Q: The target is a LAGLIDADG homing endonuclease domain-containing protein from Flavobacteriaceae, and the binder is an antibody Fv.

Target: MIYTKYFSGLIAQYGRPNMSDTQFRLLMNIVHLEGRLEGINTIKRKLEGTREAHRFDIEYFNVHKKLTELTGNLPPESLKSRLFVT

Starting design: VH: EVQLVESGGGLVKPGGSLRLSCAASGFTFSSSMMHWVRQTPEKRLEWVATIFGDGGSTYFPDSVKGRFTISRDNAKNSLYLQMNSLRAEDTAVYYCARSVYVPRRGYFYLMGVWGQGTTVTVSS VL: DIVMTQTPLSLSVTPGQPASISCKSSQRLLDFSGHSYLNWYLQKPGQSPQLLIYYASNRASGVPDRFSGSGSGTDFTLKISRVEAEDVGVYYCMQFLLPPYTFGGGTKVEIK

A model of the two together, with the target as the first chain:
């Protein structure tokens, strides 16, 4: 969970930054989608080789696409300027 | 052993329709994400369609969206491509392809196994 | 759309010598999960494409270890440590990060 770890680490080191409501909602959405992907991956690992795994392939594809579009597929350090008020 | 065998290619006039089939064996078809990929006379590869194991989730590039339909019959281990309003630029060898699931990584990669292809020629 | 650019367009190699093929994407293929969404394929004469490398660096089952892939951002390389006669054909890279899924234009490898 590279986005969650990075931004949690920044907050732990430097305190809570100034963020607009829009920036805060964006950060929360990124963290939410990343958490959903990790949860889906955990379930898929447990269902390895079963027929039930395909239902989680659809959810994974959709959540992965949303997170990739939302972040522009940028590393978390490159998103810092989008998420923090100057 | 995984096998994918395409059929239904042929010569068709512009504006015509054609239905391709892909017979699958050697794997659990109903859980597999399947694709159509075409190779133009210039040897360029172009993704055409994707369908998930449930048969309800489908995806297409803009070049074929609205003209092509992908479907599957899991009871017959068969994948289909319905091509309508065909154009000269749809002339290609059409391959069906299977995505491969990598459980240890929690992901799959697209188009890991390909069929032998079937030729579609759209010409006046 | 993500544009995939392969170089060279063709490559003539003395048997037993190394070969290197470049694939460049118009945007990063390395995502937040640490995977680079790039595959390499070989199409031998008269055959359909076959997978060589998935996720930039992983050899597919049955692929000889003389094939290796590298890269993690926008610049990817397929290397053949010792080219053999059976390695002739057209090599394609493909990105599968975002639809539409797109292929490089191909690199033809020949024995001279």
């Amino acid at each position: 969970m590279i986005y969650t770890k990075y931004f949690s680490g920044l907050i732990a080191q430097y305190g809570r930054p100034n963020m607009s409501d829009t920036q805060f909602r964006l950060l929360m959405n990124i963290v939410h989608l990343e958490g959903r992907l990790e949860g889906i991956n955990t379930i898929k690992r447990k269902l390895e080789g079963t027929r039930e795994a395909h239902r989680f392939d659809i959810e994974y594809f959709n959540v992965h696409k949303k997170l990739t579009e939302l972040t522009g597929n940028l590393p978390p350090e490159s998103l810092k300027s989008r998420l923090f008020v100057t | 052993e995984v096998q994918l065998v395409e059929s239904g290619g042929g010569l068709v006039k512009p504006g015509g329709s054609l239905r391709l089939s892909c017979a699958a064996s050697g794997f659990t078809f109903s859980s597999s994400m399947m694709h159509w990929v075409r190779q133009t006379p210039e040897k360029r590869l172009e993704w055409v369609a994707t369908i998930f194991g449930d048969g309800g989730s489908t995806y297409f590039p803009d070049s074929v969206k609205g003209r092509f339909t992908i479907s599957r019959d899991n009871a017959k281990n068969s994948l289909y491509l319905q091509m309508n309003s065909l154009r000269a630029e749809d002339t290609a060898v059409y391959y069906c392809a299977r995505s491969v699931y990598v459980p240890r990584r929690g992901y799959f990669y697209l188009m890991g196994v390909w069929g032998q292809g079937t030729t579609v020629t759209v010409s006046s | 759309d993500i544009v995939m650019t392969q170089t060279p367009l063709s490559l003539s190699v003395t048997p037993g010598q190394p070969a290197s093929i470049s694939c460049k994407s118009s945007q990063r293929l390395l995502d937040f999960s640490g995977h680079s969404y790039l595959n390499w394929y070989l199409q031998k004469p008269g055959q359909s494409p076959q997978l060589l490398i998935y996720y930039a660096s992983n050899r597919a089952s049955g692929v000889p270890d003389r094939f290796s892939g590298s890269g993690s951002g926008t610049d990817f390389t397929l290397k053949i440590s010792r080219v053999e006669a059976e390695d002739v054909g057209v090599y394609y890279c493909m990105q599968f990060l975002l639809p539409p899924y797109t292929f490089g234009g191909g690199t033809k490898v020949e024995i001279k």

How does the antibody sit?

A: All structures and binding changes here are computed, not measured. Binder residues carry HC or LC, for heavy or light chain, and are numbered sequentially along each; unprefixed residues are the target's.

The antibody covers a mostly helical surface. HC F52 and HC Y59 meet F61, while LC F32 nestles among I2, Y3, L37, H64 and L67. The backbone of LC R28 and LC L30 hydrogen-bonds to N73 in a target loop.

Q: What does HC F52Y do in the opening round?

A: The phenylalanine, in CDR-H2, lies against D57, I58 and F61. Tyrosine is predicted to diminish binding, so the start remains the reference, the best design so far. No reliable pose emerges, but the added hydroxyl may suit this largely nonpolar patch poorly.

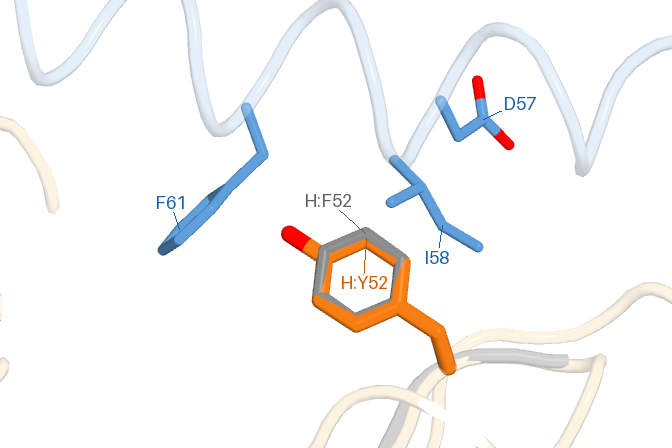
HC F52Y beside D57, I58 and F61, with the old side chain gray, the new one orange and target residues blue. In every panel, a dashed line is a polar contact in that particular model; only those that persist from model to model count as bonds in the text.

Q: And HC Y101R, where the CDR-H3 tyrosine only grazes K44?

A: Predicted affinity increases greatly, and this becomes the reference. Arginine rests on H54 and forms a salt bridge with D57, which probably outweighs having the positive K44 nearby.

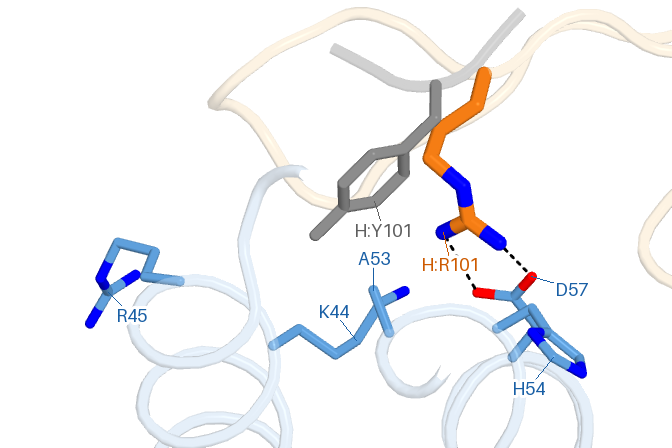
HC Y101R with K44, H54 and D57.

Q: What about HC F52I, back at the ring touching D57, I58 and F61?

A: It is predicted to bind far worse. Isoleucine retains only F61, and neighboring contacts rearrange, with HC D54 leaving I58. A shorter, branched side chain apparently cannot replace the flat ring.

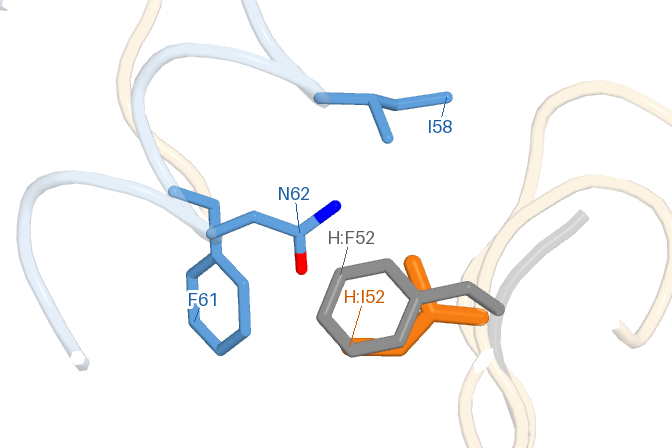
HC F52I with I58, F61 and N62.

Q: HC Y59 leans on F61 and hydrogen-bonds to N62. How does HC Y59R fare?

A: Predicted affinity is about unchanged, and the reference stays. Arginine gives up F61 but keeps the N62 bond, suggesting that reaching N62 matters more than having a ring.

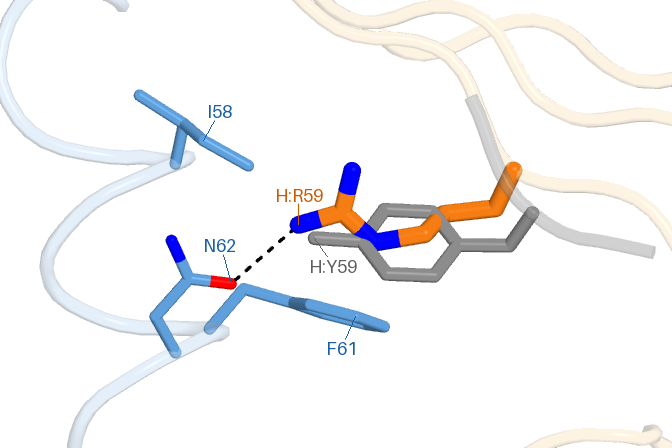
HC Y59R with I58, F61 and N62.

Q: What happens with HC D54N, HC R101K and HC Y107D together?

A: Beforehand, the aspartate touches I58, the arginine engages H54 and D57, and the tyrosine has no lasting contact. Predicted affinity decreases sharply. Asparagine only brushes I58, lysine keeps the D57 bridge but loses H54, and the new aspartate meets Y60. Losing arginine's broad, flat tip may hurt, though no mutation is isolated.

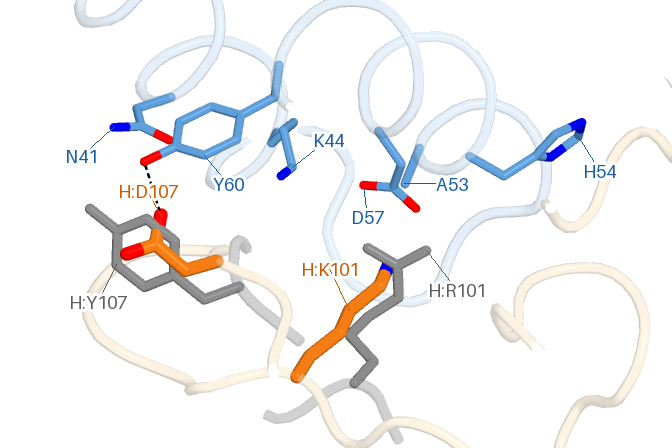
HC R101K and HC Y107D with K44, H54, D57 and Y60.

Q: And HC Y109F, HC G112A and LC Y37F?

A: Of the old residues, only LC Y37 holds steady contact, touching and hydrogen-bonding to H64. The trio is predicted to boost binding and is carried forward. LC F37 stays against H64 without the bond, HC F109 skims F61, HC A112 has no stable contact, and LC Y101 now reaches F61. Shedding hydroxyls may suit this aromatic surface, but the credit cannot be divided.

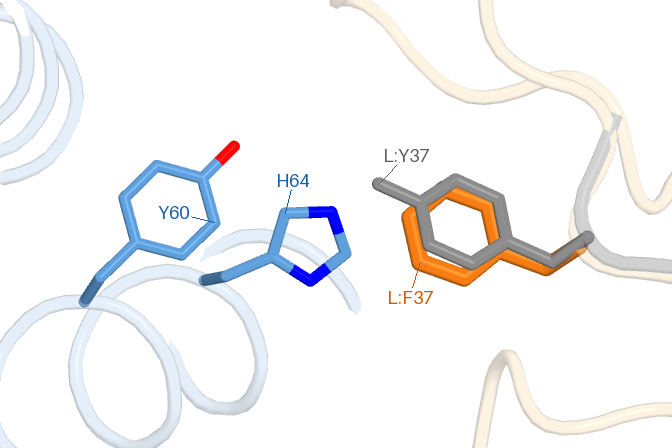
LC Y37F with Y60 and H64.

Q: In CDR-L1, what about LC D31Y with LC F32K?

A: The aspartate hydrogen-bonds to H64, and the phenylalanine fills the pocket around I2, L37 and L67. This is a far poorer predicted binder, with no dependable pose. Putting a charge into that greasy pocket is plausibly costly, as is replacing H64's small polar partner.

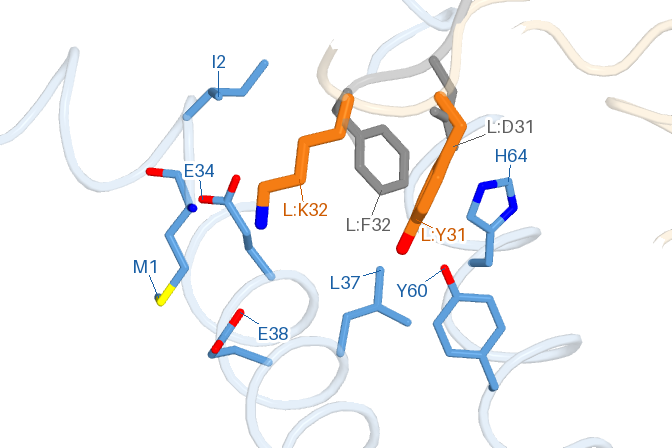
LC D31Y and LC F32K with I2, L37, Y60 and H64.

Q: How about HC S31Q, LC D31M and LC L98N?

A: The serine touches H54, the aspartate bonds to H64, and the leucine lies along T68 and E69. The set is predicted to diminish binding greatly. Its placement is uncertain, though methionine probably forfeits the H64 bond and asparagine offers less nonpolar surface.

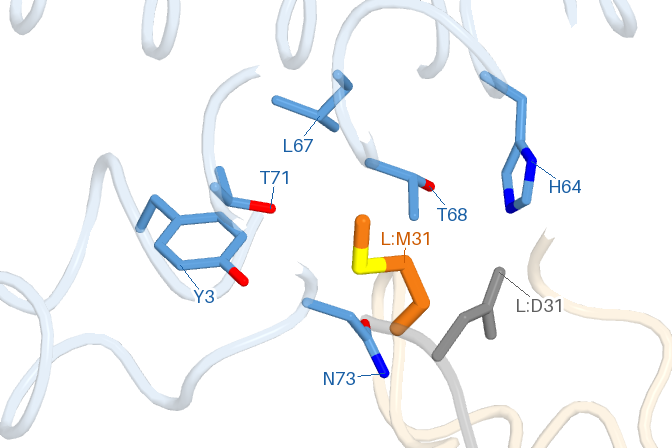
LC D31M with H64, L67, T68 and N73.

Q: LC S36D and LC F96Q change residues with no persistent target contact. What follows?

A: The pair is predicted to bind better and becomes the reference. Neither new residue engages the target steadily. Elsewhere, HC S31 gains hydrogen bonds to H54 and HC M33 meets F61, while LC F37 and LC Y101 loosen their contacts. The effect may be indirect; the contacts do not settle why.

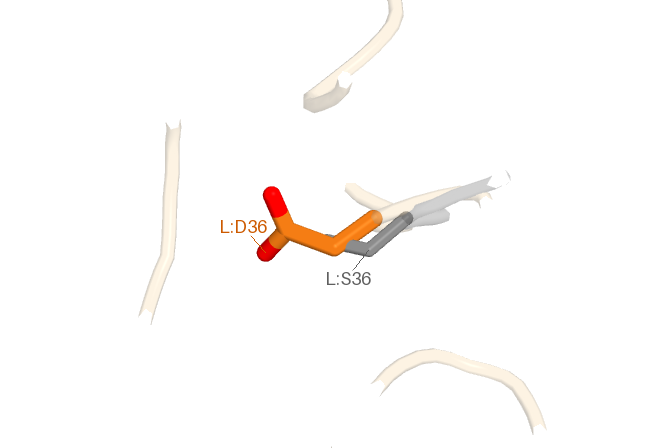
LC S36D, with no target residue close enough to draw.

Q: What of HC Y59N, HC F109E and LC Y101L?

A: HC Y59 contacts F61 and N62, HC F109 now covers D57, Y60 and F61, and LC Y101 grazes F61. Predicted affinity decreases steeply, and the pose is unresolved. Glutamate may repel D57, and the combination strips aromatic rings from around F61.

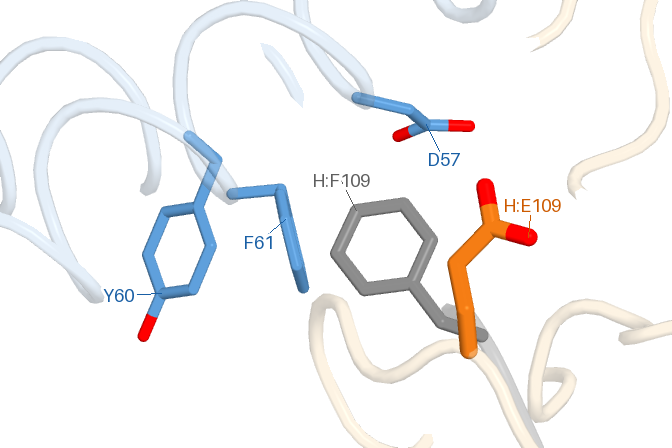
HC F109E with D57, Y60 and F61.

Q: And HC Y59S alone, at that tyrosine beside F61 and N62?

A: It is a poorer predicted binder. Serine holds neither contact, and the HC S31 backbone loses its bond to H54. Since arginine is tolerated here, serine is probably too short.

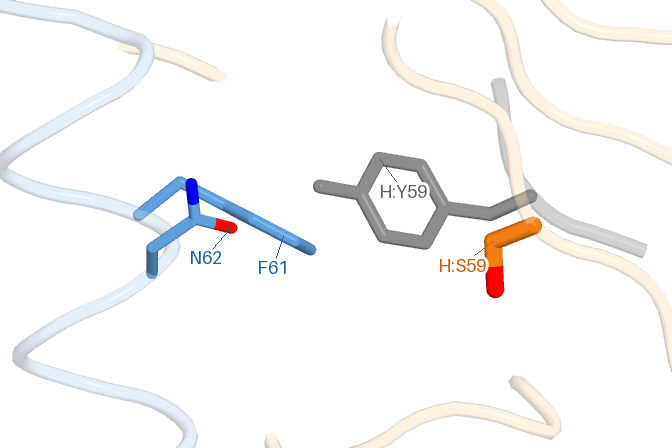
HC Y59S with F61 and N62.

Q: What comes of HC S31Q, HC G106Y and HC F108Q?

A: The serine hydrogen-bonds to H54, the glycine brushes Y60, and the phenylalanine rests on K44. The variant is predicted to bind much worse. HC Q31 touches H54 without bonding, and the other replacements find no steady partner. HC R101 also loses an E48 salt bridge and an H54 hydrogen bond present in the reference, so a disrupted polar network may be responsible.

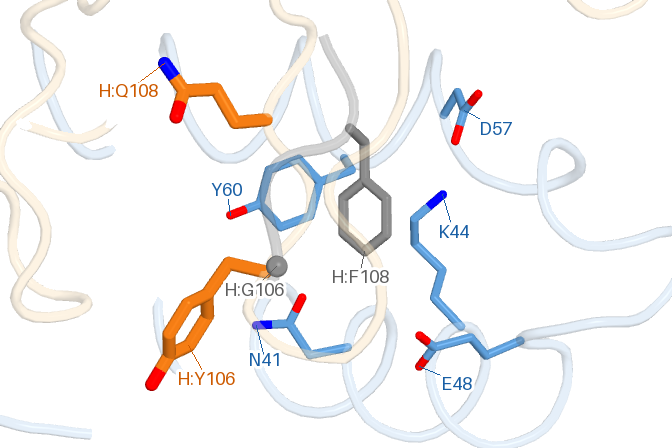
HC G106Y and HC F108Q with K44, E48, D57 and Y60.

Q: Suppose HC F108Q comes with LC F32A and LC L97F?

A: The old residues contact, respectively, K44, the pocket around L37, and T68 with N73. Predicted affinity decreases greatly. Without a trustworthy pose the cause is tentative, but alanine would leave the pocket largely empty.

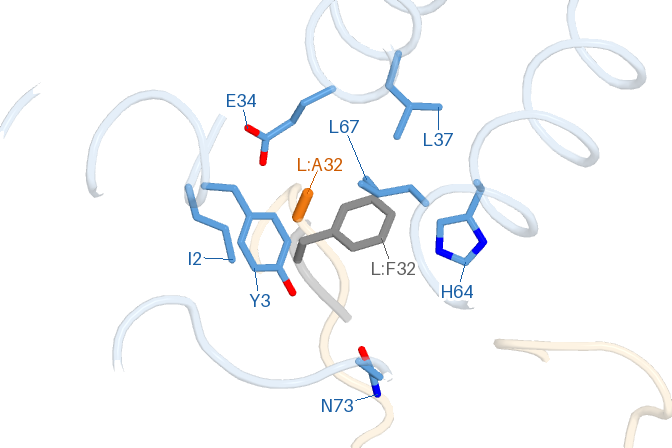
LC F32A with I2, Y3, L37, H64 and L67.

Q: How does the round with HC S57L, HC R101Y and HC F109Y go?

A: The serine touches I58, the arginine bridges E48 and D57, and the phenylalanine covers D57, Y60 and F61. The result is a much poorer predicted binder. Leucine adds F61, and HC Y109 adds hydrogen bonds to the target backbone, but HC Y101 merely rests on A53 and H54. The lost salt bridges probably outweigh those gains.

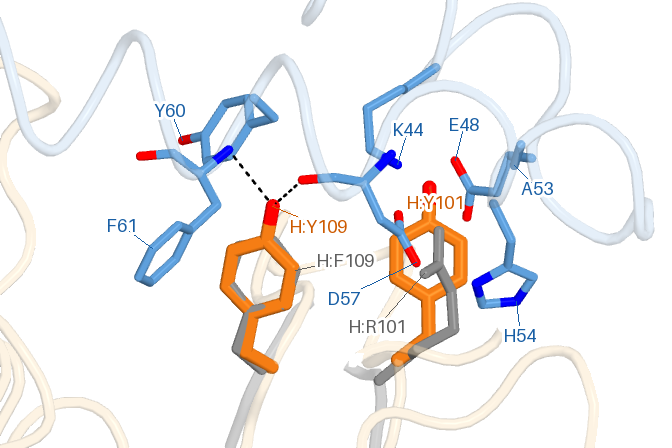
HC R101Y and HC F109Y with E48, H54, D57 and F61.

Q: And just HC R101Y and HC F109Y, starting from those same contacts?

A: This too is predicted to bind far worse, so the loss does not require HC S57L. HC Y101 lies against K44, A53 and H54, and HC Y109 again bonds to the backbone of D57 and F61. The earlier gain from HC Y101R points to the missing arginine, though the added hydroxyl may contribute.

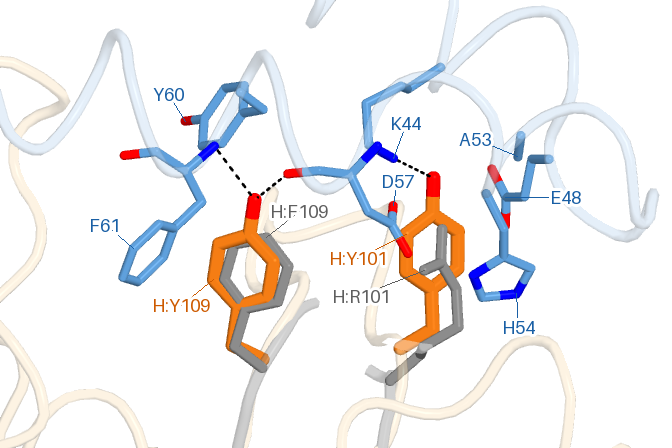
HC R101Y and HC F109Y with K44, A53, H54, D57 and F61.

Q: What about LC Q27N with LC P99L?

A: The glutamine has no regular target partner, while the proline touches F61 and K65. Predicted affinity is essentially level, and the reference stands. Asparagine remains unengaged, leucine keeps only F61, and HC S31 and HC R101 lose their hydrogen bonds to H54, suggesting those bonds are dispensable.

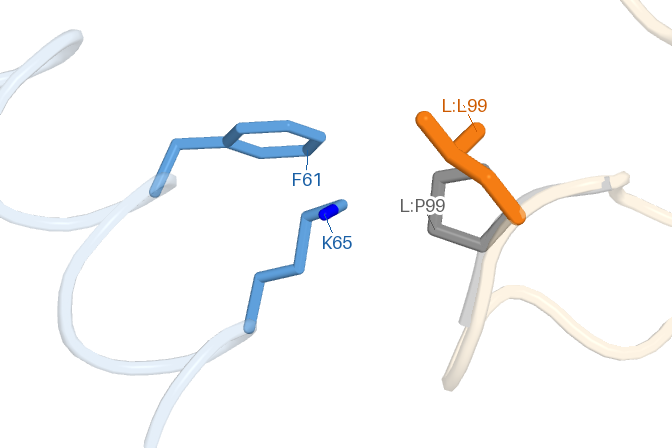
LC P99L with F61 and K65.

Q: Which design comes out best overall?

A: The one carrying HC Y101R, HC Y109F, HC G112A, LC S36D, LC Y37F and LC F96Q. It is predicted to bind far better than the start, with a confidently modelled interface.

Final design: VH: EVQLVESGGGLVKPGGSLRLSCAASGFTFSSSMMHWVRQTPEKRLEWVATIFGDGGSTYFPDSVKGRFTISRDNAKNSLYLQMNSLRAEDTAVYYCARSVRVPRRGYFFLMAVWGQGTTVTVSS VL: DIVMTQTPLSLSVTPGQPASISCKSSQRLLDFSGHDFLNWYLQKPGQSPQLLIYYASNRASGVPDRFSGSGSGTDFTLKISRVEAEDVGVYYCMQQLLPPYTFGGGTKVEIK

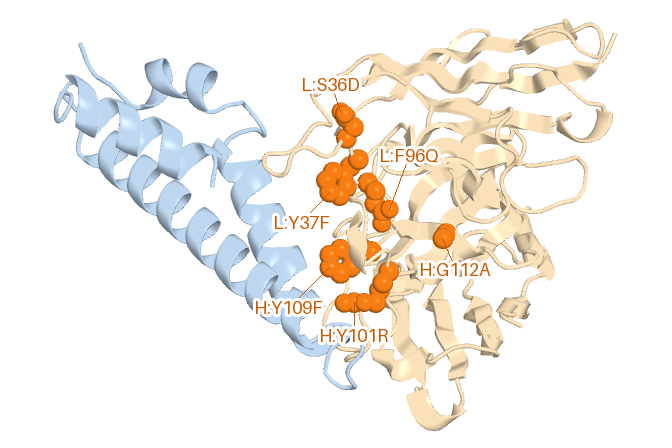
The final complex, with the target pale blue, the binder pale orange and side chains differing from the start as orange spheres.

Q: What does this target want from a binder?

A: The predictions most clearly favor arginine at HC 101 to pair with D57 and E48, phenylalanine at HC 52 against I58 and F61, and a long hydrogen-bonding side chain at HC 59 to reach N62.

Combined mutations suggest, less directly, keeping phenylalanine at LC 32 in the nonpolar pocket, at HC 109 over Y60 and F61, and at HC 108 beside K44. They also favor small polar partners for the target's histidines: LC D31 for H64 and HC S31 for H54.

The predictions argue against shrinking those phenylalanines or making them polar or charged, and against trading salt bridges for extra contacts elsewhere.